Side chains at the interface of a minibinder and a potassium uptake protein

The starting design is a 64-residue minibinder, modelled with two helices lying across the strands of its target, a potassium uptake system protein from the Terrabacteria group. Every structure and outcome here is a computed prediction, and none comes from an experiment.

Target sequence, possibly one domain of the protein: MIDGLPAPWRHYSERDHGHVLVASVFPAGHCVEYTSATRRLVWGIVGARQFDSIQVTRMANATTLQPERVAIIGLGRFGMSLARELHDLGYEVTAVDIDERRVADVANFVALAAQGDGTDEELLRSLAVDHSDVAIVAQGQSLEGSVLATLLLKRLEVPWIVAKARTRLHGELLERIGADRVVYPEAEAGSRLAHSLGVRNINDYISLTESSGVAKVVAPPHFIGHTIAELGTSQHAQLNLLMIKRGRRAVVMPHFEERIQTGDELLLVGPDIEIYKFMHPGRELA

Starting binder: HLSEEEIMRRELTAVGRAFARILRAFGITDTDRILGLLAQVLKATFDVDAEDIPEDAIQAVRNA

A model of the two together, with the target as the first chain:
């Protein structure tokens, strides 16, 4: 048999505290114990989208929801960068590209890399792409190819599908056929730089990343008298109102019914583009 | 009845906790980096020097 493990080796199918895997033995002697708290630390892009209060309650009595396995279809600039970053964050990456050299470049660090056509169902199943928590269609040179890959991933029942689009029409098509999120990497990078330049020219900005930061802004006249809910902070991805500075006091993580008063200073944390959009409603050019 | 110093300490602790949770959700998980960024925010917002940041706020960042 295999490596001396007992035939009914421990898959801890216990429900003592939800679906917690207590221990597993892997090749090379690695043993990983999972708890709901530990799994939270390996979350990536998917987990970050849910900053609402529900996360805390869910961690108390449920299986940890975390993406551990990510498939990447297409290793152009965006796909290659994504593979590296997800690997550095601890995800198990499976990458597919038709260019053997691109595959070779990532093979040194991703869990699995294969040369092949991302629209080939037999190939994707052989790589266990159908068992991925997230799949990313990172090639967008061909409308047909990105659409077919997205449809195939949907048929494989991948629970979260992200697709790269070049144009708005392309992105609308991808959404309608089943992509859960559409990204426009080149347009988003250009927009981030432009908005970052506009935001960083005010002296009350602290950079967090290349495209996000902390901005302190005086509440503009059209905010006065409105609640945070009415201003729609939750409609901006990853935008957080950390606090309202009111005179010498701070209202930290204000309730959505808190009203903005004259003289309030808002401390916003998030992507530069979302900070800009929040402060300039109706000026959405990207 | 709380002194102004105690109110400020509690506010800075709450800011530190919230800030750390937000940054970690952004993927900024290095506690020393988060503390450095918090120090910049506190200096800009409350004119608090890094050496004057309450230990409770520092621990809130570590524990967030």
């Amino acid at each position: 048999m295999i490596d001396g493990l007992p035939a009914p080796w421990r898959h801890y199918s216990e429900r003592d505290h939800g679906h917690v895997l207590v221990a597993s033995v892997f090749p090379a002697g690695h043993c990983v114990e999972y708890t709901s708290a530990t799994r939270r630390l390996v979350w990536g892009i998917v987990g970050a989208r849910q900053f609402d209060s529900i996360q805390v309650t869910r961690m108390a009595n449920a299986t940890t929801l975390q993406p551990e396995r990510v498939a990447i279809i297409g290793l152009g600039r965006f796909g290659m960068s994504l593979a590296r970053e997800l690997h550095d964050l601890g995800y198990e990456v499976t990458a597919v590209d038709i260019d053997e050299r691109r595959v070779a470049d990532v093979a040194n660090f991703v869990a699995l890399a294969a040369q092949g056509d991302g629209t080939d169902e037999e190939l994707l199943r052989s790589l266990a792409v159908d068992h991925s928590d997230v799949a990313i269609v990172a090639q967008g040179q061909s409308l047909e190819g990105s659409v077919l890959a997205t449809l195939l991933l949907k048929r494989l029942e991948v629970p979260w599908i992200v697709a790269k689009a070049r144009t708005r029409l392309h992105g609308e098509l991808l959404e309608r056929i089943g992509a859960d999120r559409v990204v426009y990497p080149e347009a988003e990078a250009g927009s981030r730089l432009a908005h970052s330049l506009g935001v960083r020219n005010i002296n009350d900005y602290i950079s967090l990343t290349e495209s996000s930061g902390v901005a302190k802004v005086v509440a503009p006249p059209h905010f006065i008298g409105h609640t945070i809910a009415e201003l729609g902070t939750s409609q901006h991805a990853q935008l957080n109102l950390l606090m309202i500075k009111r005179g010498r006091r701070a209202v930290v993580m204000p309730h959505f019914e808190e009203r903005i008063q004259t003289g309030d200073e808002l401390l916003l944390v998030g992507p530069d583009i979302e900070i800009y959009k929040f402060m300039h409603p109706g000026r959405e050019l990207a | 009845h709380l002194s102004e110093e105690e109110i400020m300490r509690r506010e800075l602790t709450a800011v530190g906790r919230a800030f750390a949770r937000i940054l970690r959700a952004f993927g900024i998980t290095d506690t020393d980096r988060i503390l450095g960024l918090l120090a910049q925010v506190l200096k800009a917002t409350f004119d608090v020097d890094a050496e004057d940041i309450p230990e409770d706020a520092i621990q809130a960042v570590r524990n967030a």

Below, residues numbered up to 64 are the binder's and those above 200 are the target's. On helix 1, E11 forms a salt bridge with R249, A14 and V15 rest on V252, F19 meets V214, and I22 lies against N240 and V269. L23, the loop residue I28, and L37 of helix 2 gather around L208. Further along helix 2, Q40 and V41 cover I206, while T45 and F46 reach M243. Each step modifies the running best and is compared with it.

Q: Step 1 is A18->G + A44->I. A18 in helix 1 rests on M253, and A44 in helix 2 only grazes I206 and K216. How does the pair fare?

A: It is superior by the score and becomes the running best. I44 lies against D204 and I206, and its backbone hydrogen-bonds to K216, while G18 just brushes L242 and M253. Elsewhere I22 gains M253, T45 gains L267, and V41 loses V214. The larger nonpolar side chain at 44 plausibly covers strand surface that alanine leaves open, though neither substitution is tested alone.

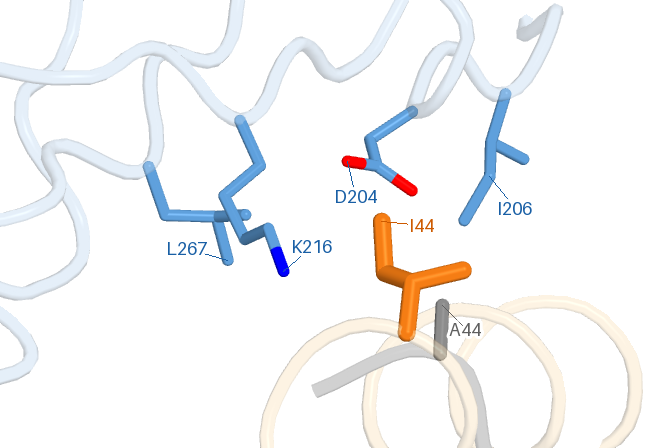
A44->I beside target D204, I206, K216 and L267, with the old side chain gray, the new one orange and target residues blue. Throughout, dashed lines are the polar contacts of just the one model drawn; a bond that most other predictions lack is treated as absent in the text.

Q: Step 2 is F46->E. F46 in helix 2 sits against M243, K245 and A250. What does an acid do here?

A: The variant is far inferior by the score, and no reliable pose emerges. Glutamate could in principle pair with K245, but the site probably depends on a ring covering methionine, alanine and the lysine's hydrocarbon stem.

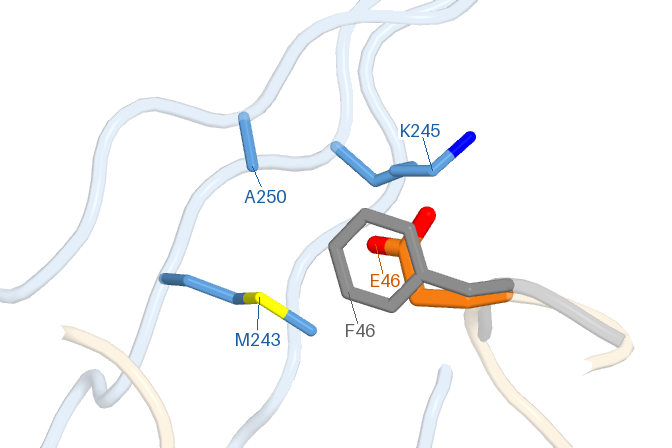
F46->E laid onto the earlier pose, with target M243, K245 and A250.

Q: Step 3 is F19->I. In helix 1, F19 contacts V214 and L242. How does another hydrophobic residue compare?

A: By the score it is far inferior, and the binder cannot be placed with confidence. Isoleucine is shorter and branches near the backbone, so it likely cannot fill the space of a flat ring.

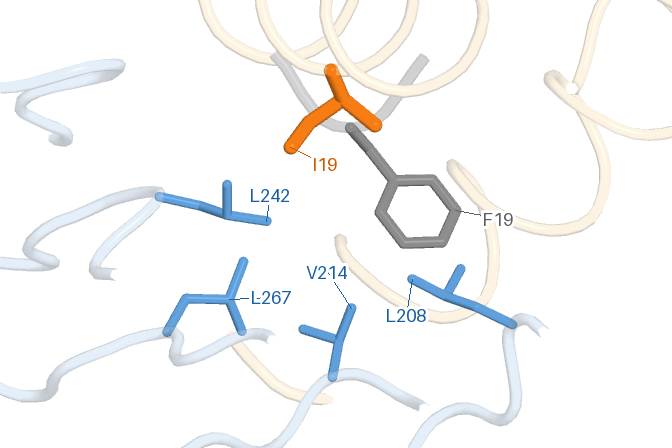
F19->I among target L208, V214, L242 and L267.

Q: Step 4 is E11->P + I44->M. E11 has its salt bridge with R249 and a hydrogen bond to the backbone of A250. I44 contacts D204, I206 and K216. What follows?

A: The result is far inferior by the score. The pose moves, P11 only skims A250 and V252, I7 leaves R249, and I22 leaves M253. M44 keeps the isoleucine's partners, and V41 regains V214. Proline is the likelier cause, since it removes both polar links and tends to distort a helix, but the two effects are not separated.

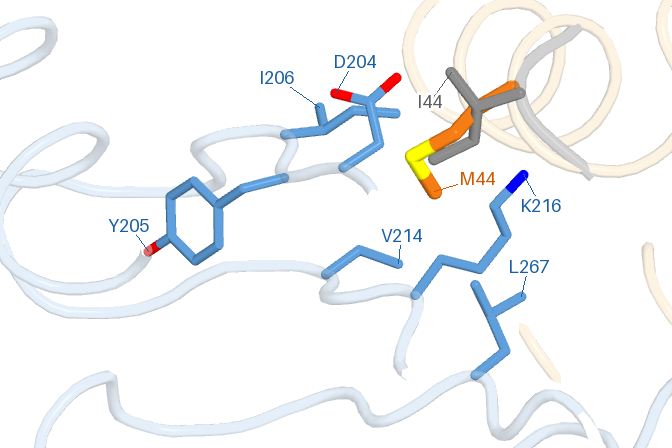
I44->M near target D204, I206 and K216, with the old binder laid onto the new pose.

Q: Step 5 is F19->Y, adding a hydroxyl to the ring that meets V214 and L242. How does it do?

A: Tyrosine is far inferior by the score and yields no dependable pose. Its hydroxyl may be crowded, or buried without a partner. Together with step 3, this suggests that the site needs both the shape and the nonpolar character of phenylalanine.

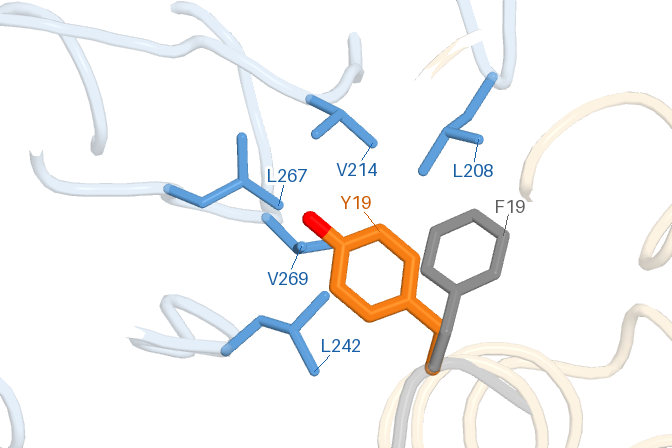
F19->Y laid onto the earlier pose, with target L208, V214, L242, L267 and V269.

Q: Step 6 is I28->Q. I28 lies in the loop between the helices and leans on L208. What happens with a polar side chain?

A: The score marks it as far inferior, with the placement left uncertain. An amide probably weakens the nonpolar cluster that I28, L23 and L37 form around L208.

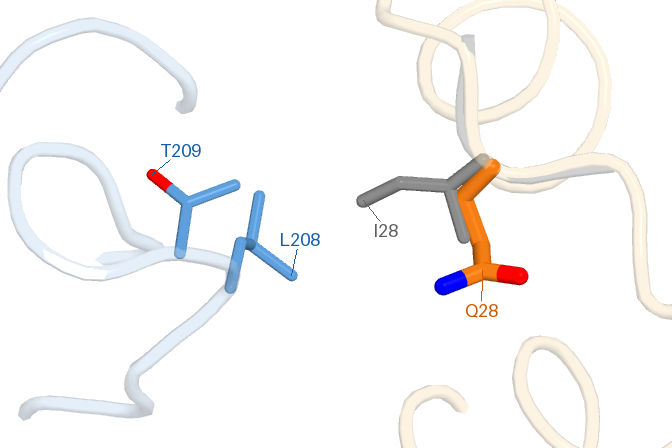
I28->Q laid onto the earlier pose, with target L208 and T209.

Q: Step 7 is M8->E. M8 in helix 1 makes only glancing contact with R249. What is the effect?

A: This design is far inferior by the score. E8 stays just as marginal to R249 and forms no salt bridge, while V41 picks up V214. The contacts do not explain the drop.

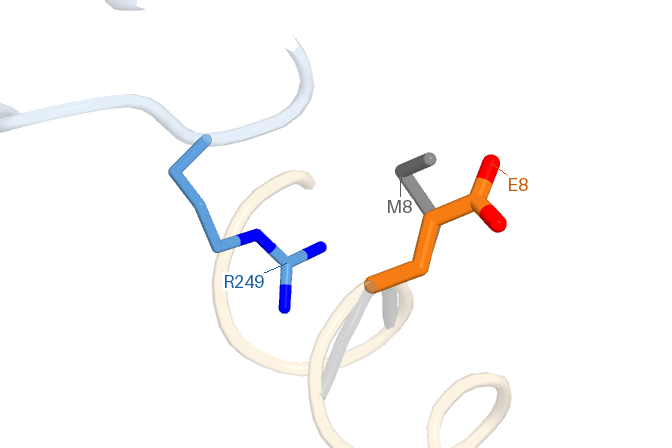
M8->E near target R249, with the old binder laid onto the new pose.

Q: Step 8 is V15->I + V41->L. V15 touches M243 and V252, and V41 touches I206. What does an extra carbon at each do?

A: The pair comes out far inferior by the score, without a trustworthy pose. One or both sites may be too tight for more bulk.

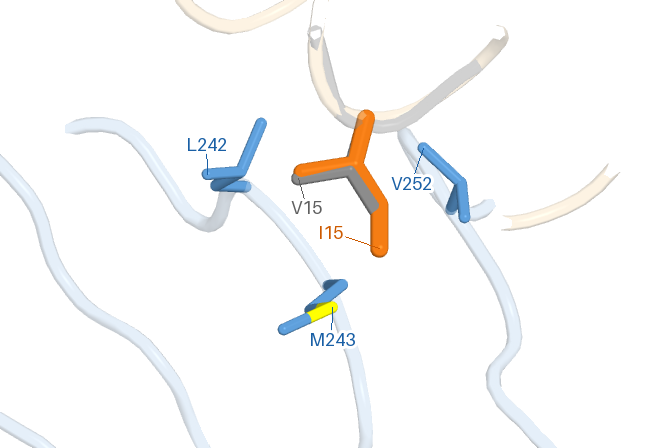
V15->I laid onto the earlier pose, with target L242, M243 and V252.

Q: Step 9 is I22->M + F46->Y. I22 nestles among N240, L242, M253 and V269, and F46 covers M243, K245 and A250. How do they fare together?

A: They are inferior by the score. The binder shifts, M22 keeps the same neighbors, and Y46 holds M243 and K245 but loses A250, which E11 now lies against. The hydroxyl may unseat the ring, although the more flexible methionine could also carry a cost.

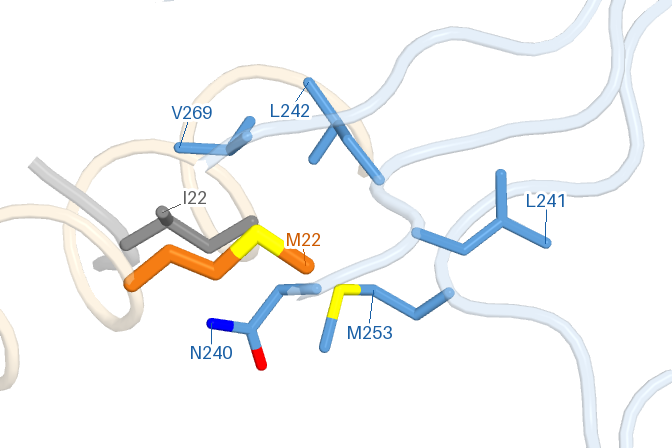
I22->M among target N240, L242, M253 and V269.

Q: Step 10 is M8->Q + I53->V. M8 grazes R249, and I53, in a loop, has no lasting contact with the target. What is the outcome?

A: Far superior by the score, this design takes over as the running best. Q8 still only grazes R249, and V53 has no lasting contact either, so the interface offers no explanation. An effect on the binder's own fold is possible, and the gain cannot be assigned to either substitution.

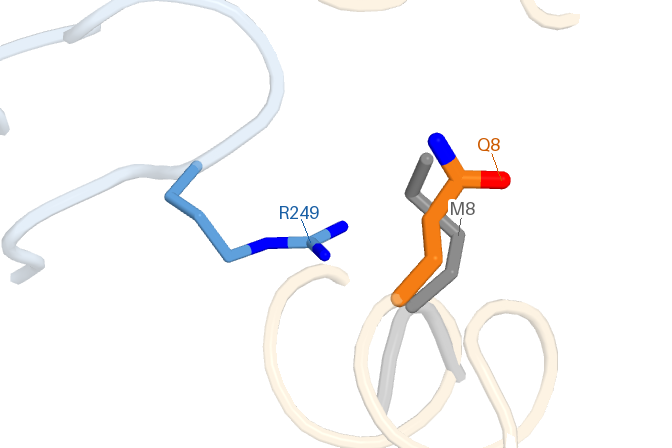
M8->Q near target R249.

Q: Step 11 is V15->A, trimming the side chain that rests on M243 and V252. How does it compare?

A: The two designs are about level by the score, and V15 stays. A15 lightly touches L242, M243 and V252, while E11 settles against A250 and T45 loses M243. Close packing at 15 seems to contribute little, or small adjustments nearby make up for it.

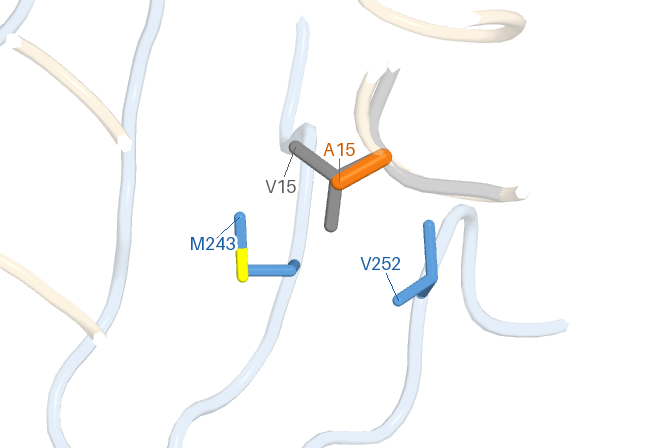
V15->A beside target M243 and V252, with the old binder laid onto the new pose.

Q: Step 12 is I22->F + F46->M. I22 contacts N240, L242, M253 and V269, and F46 contacts M243, K245 and A250. What comes of gaining a ring at one site and losing it at the other?

A: By the score the variant is far inferior, and its pose is unresolved. A ring may overfill the site at 22, methionine may cover too little at 46, or both.

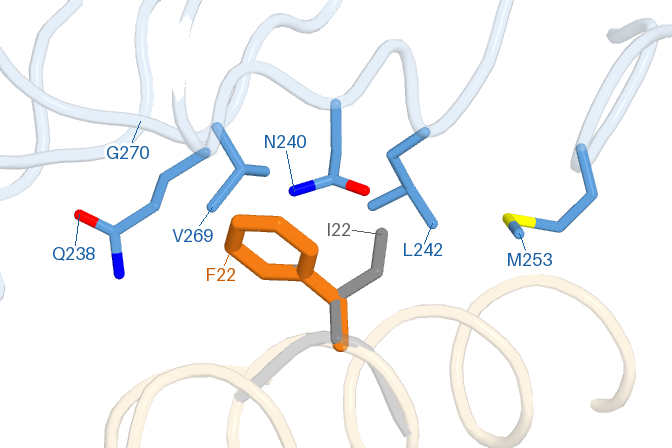
I22->F laid onto the earlier pose, with target N240, L242, M253 and V269.

Q: Step 13 is L23->I + Q40->I. L23 lies on L208 and Q40 on I206. How do isoleucines serve?

A: They prove far inferior by the score, giving no convincing pose. Branching next to the backbone suits a helix less well and changes each side chain's reach, which could disturb either contact.

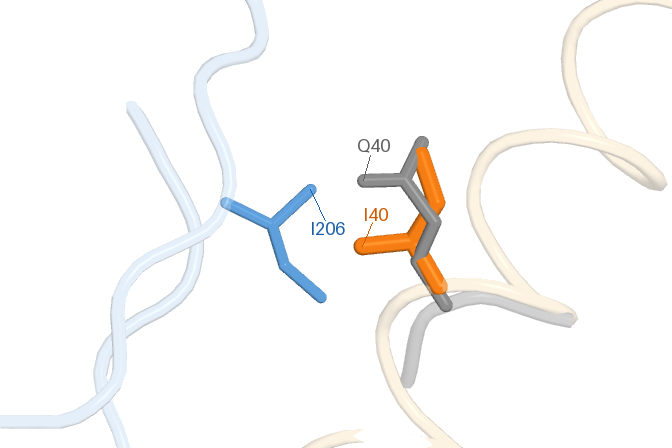
Q40->I laid onto the earlier pose, with target I206.

Q: Step 14 is F26->K. At the end of helix 1, F26 lies against S212, Q238, G270 and P271. What does lysine do there?

A: Lysine is superior by the score and joins the running best. K26 hydrogen-bonds to N240 and to the backbone of Q238, and it rests on V269. This partly polar edge likely suits a side chain with a hydrocarbon stem and a hydrogen-bonding tip.

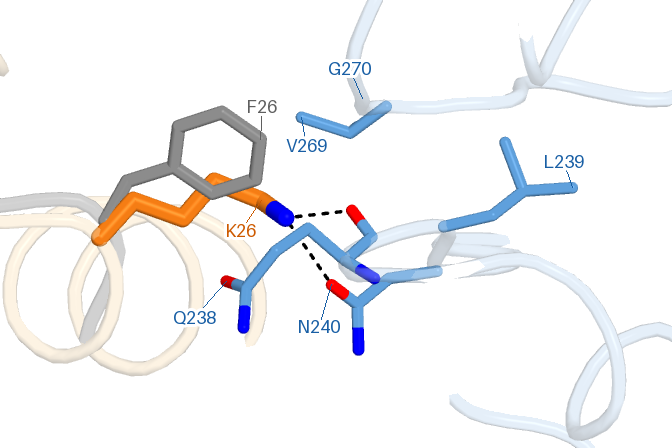
F26->K near target Q238, N240 and V269, with the old binder laid onto the new pose.

The best design overall carries M8->Q + A18->G + F26->K + A44->I + I53->V. It is far superior to the start by the score, and its interface is predicted with confidence, including a salt bridge from E4 to R248.

Final binder: HLSEEEIQRRELTAVGRGFARILRAKGITDTDRILGLLAQVLKITFDVDAEDVPEDAIQAVRNA

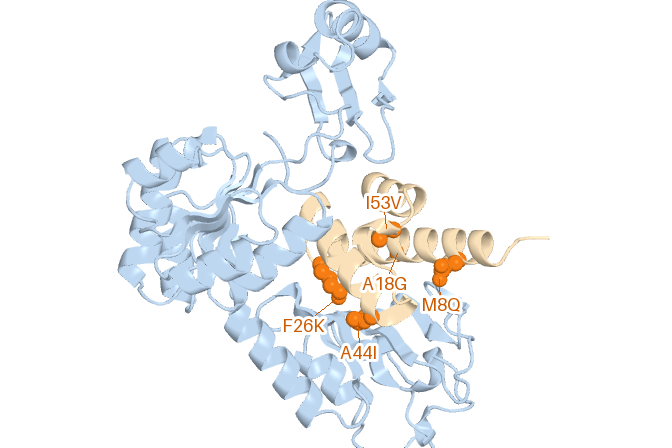
The final complex, with the target pale blue, the binder pale orange and the side chains that differ from the start as orange spheres.

Against this target, the predictions favor well-fitted nonpolar side chains over the strands: phenylalanine at 19 for V214 and L242, phenylalanine at 46 for M243, K245 and A250, and isoleucine at 28 for L208. On evidence from paired substitutions, they also favor I22, L23, Q40, V41 and I44, along with G18, Q8 and V53. At the edges they favor polar links, from lysine at 26 to Q238 and N240 and, less certainly, from glutamate at 11 to R249. Position 15 accepts valine or alanine.

The predictions argue against isoleucine or tyrosine at 19, glutamine at 28, and glutamate at 8 or 46, even with a positive target residue nearby. More tentatively, they discourage proline at 11 and added bulk at 15, 22 or 41.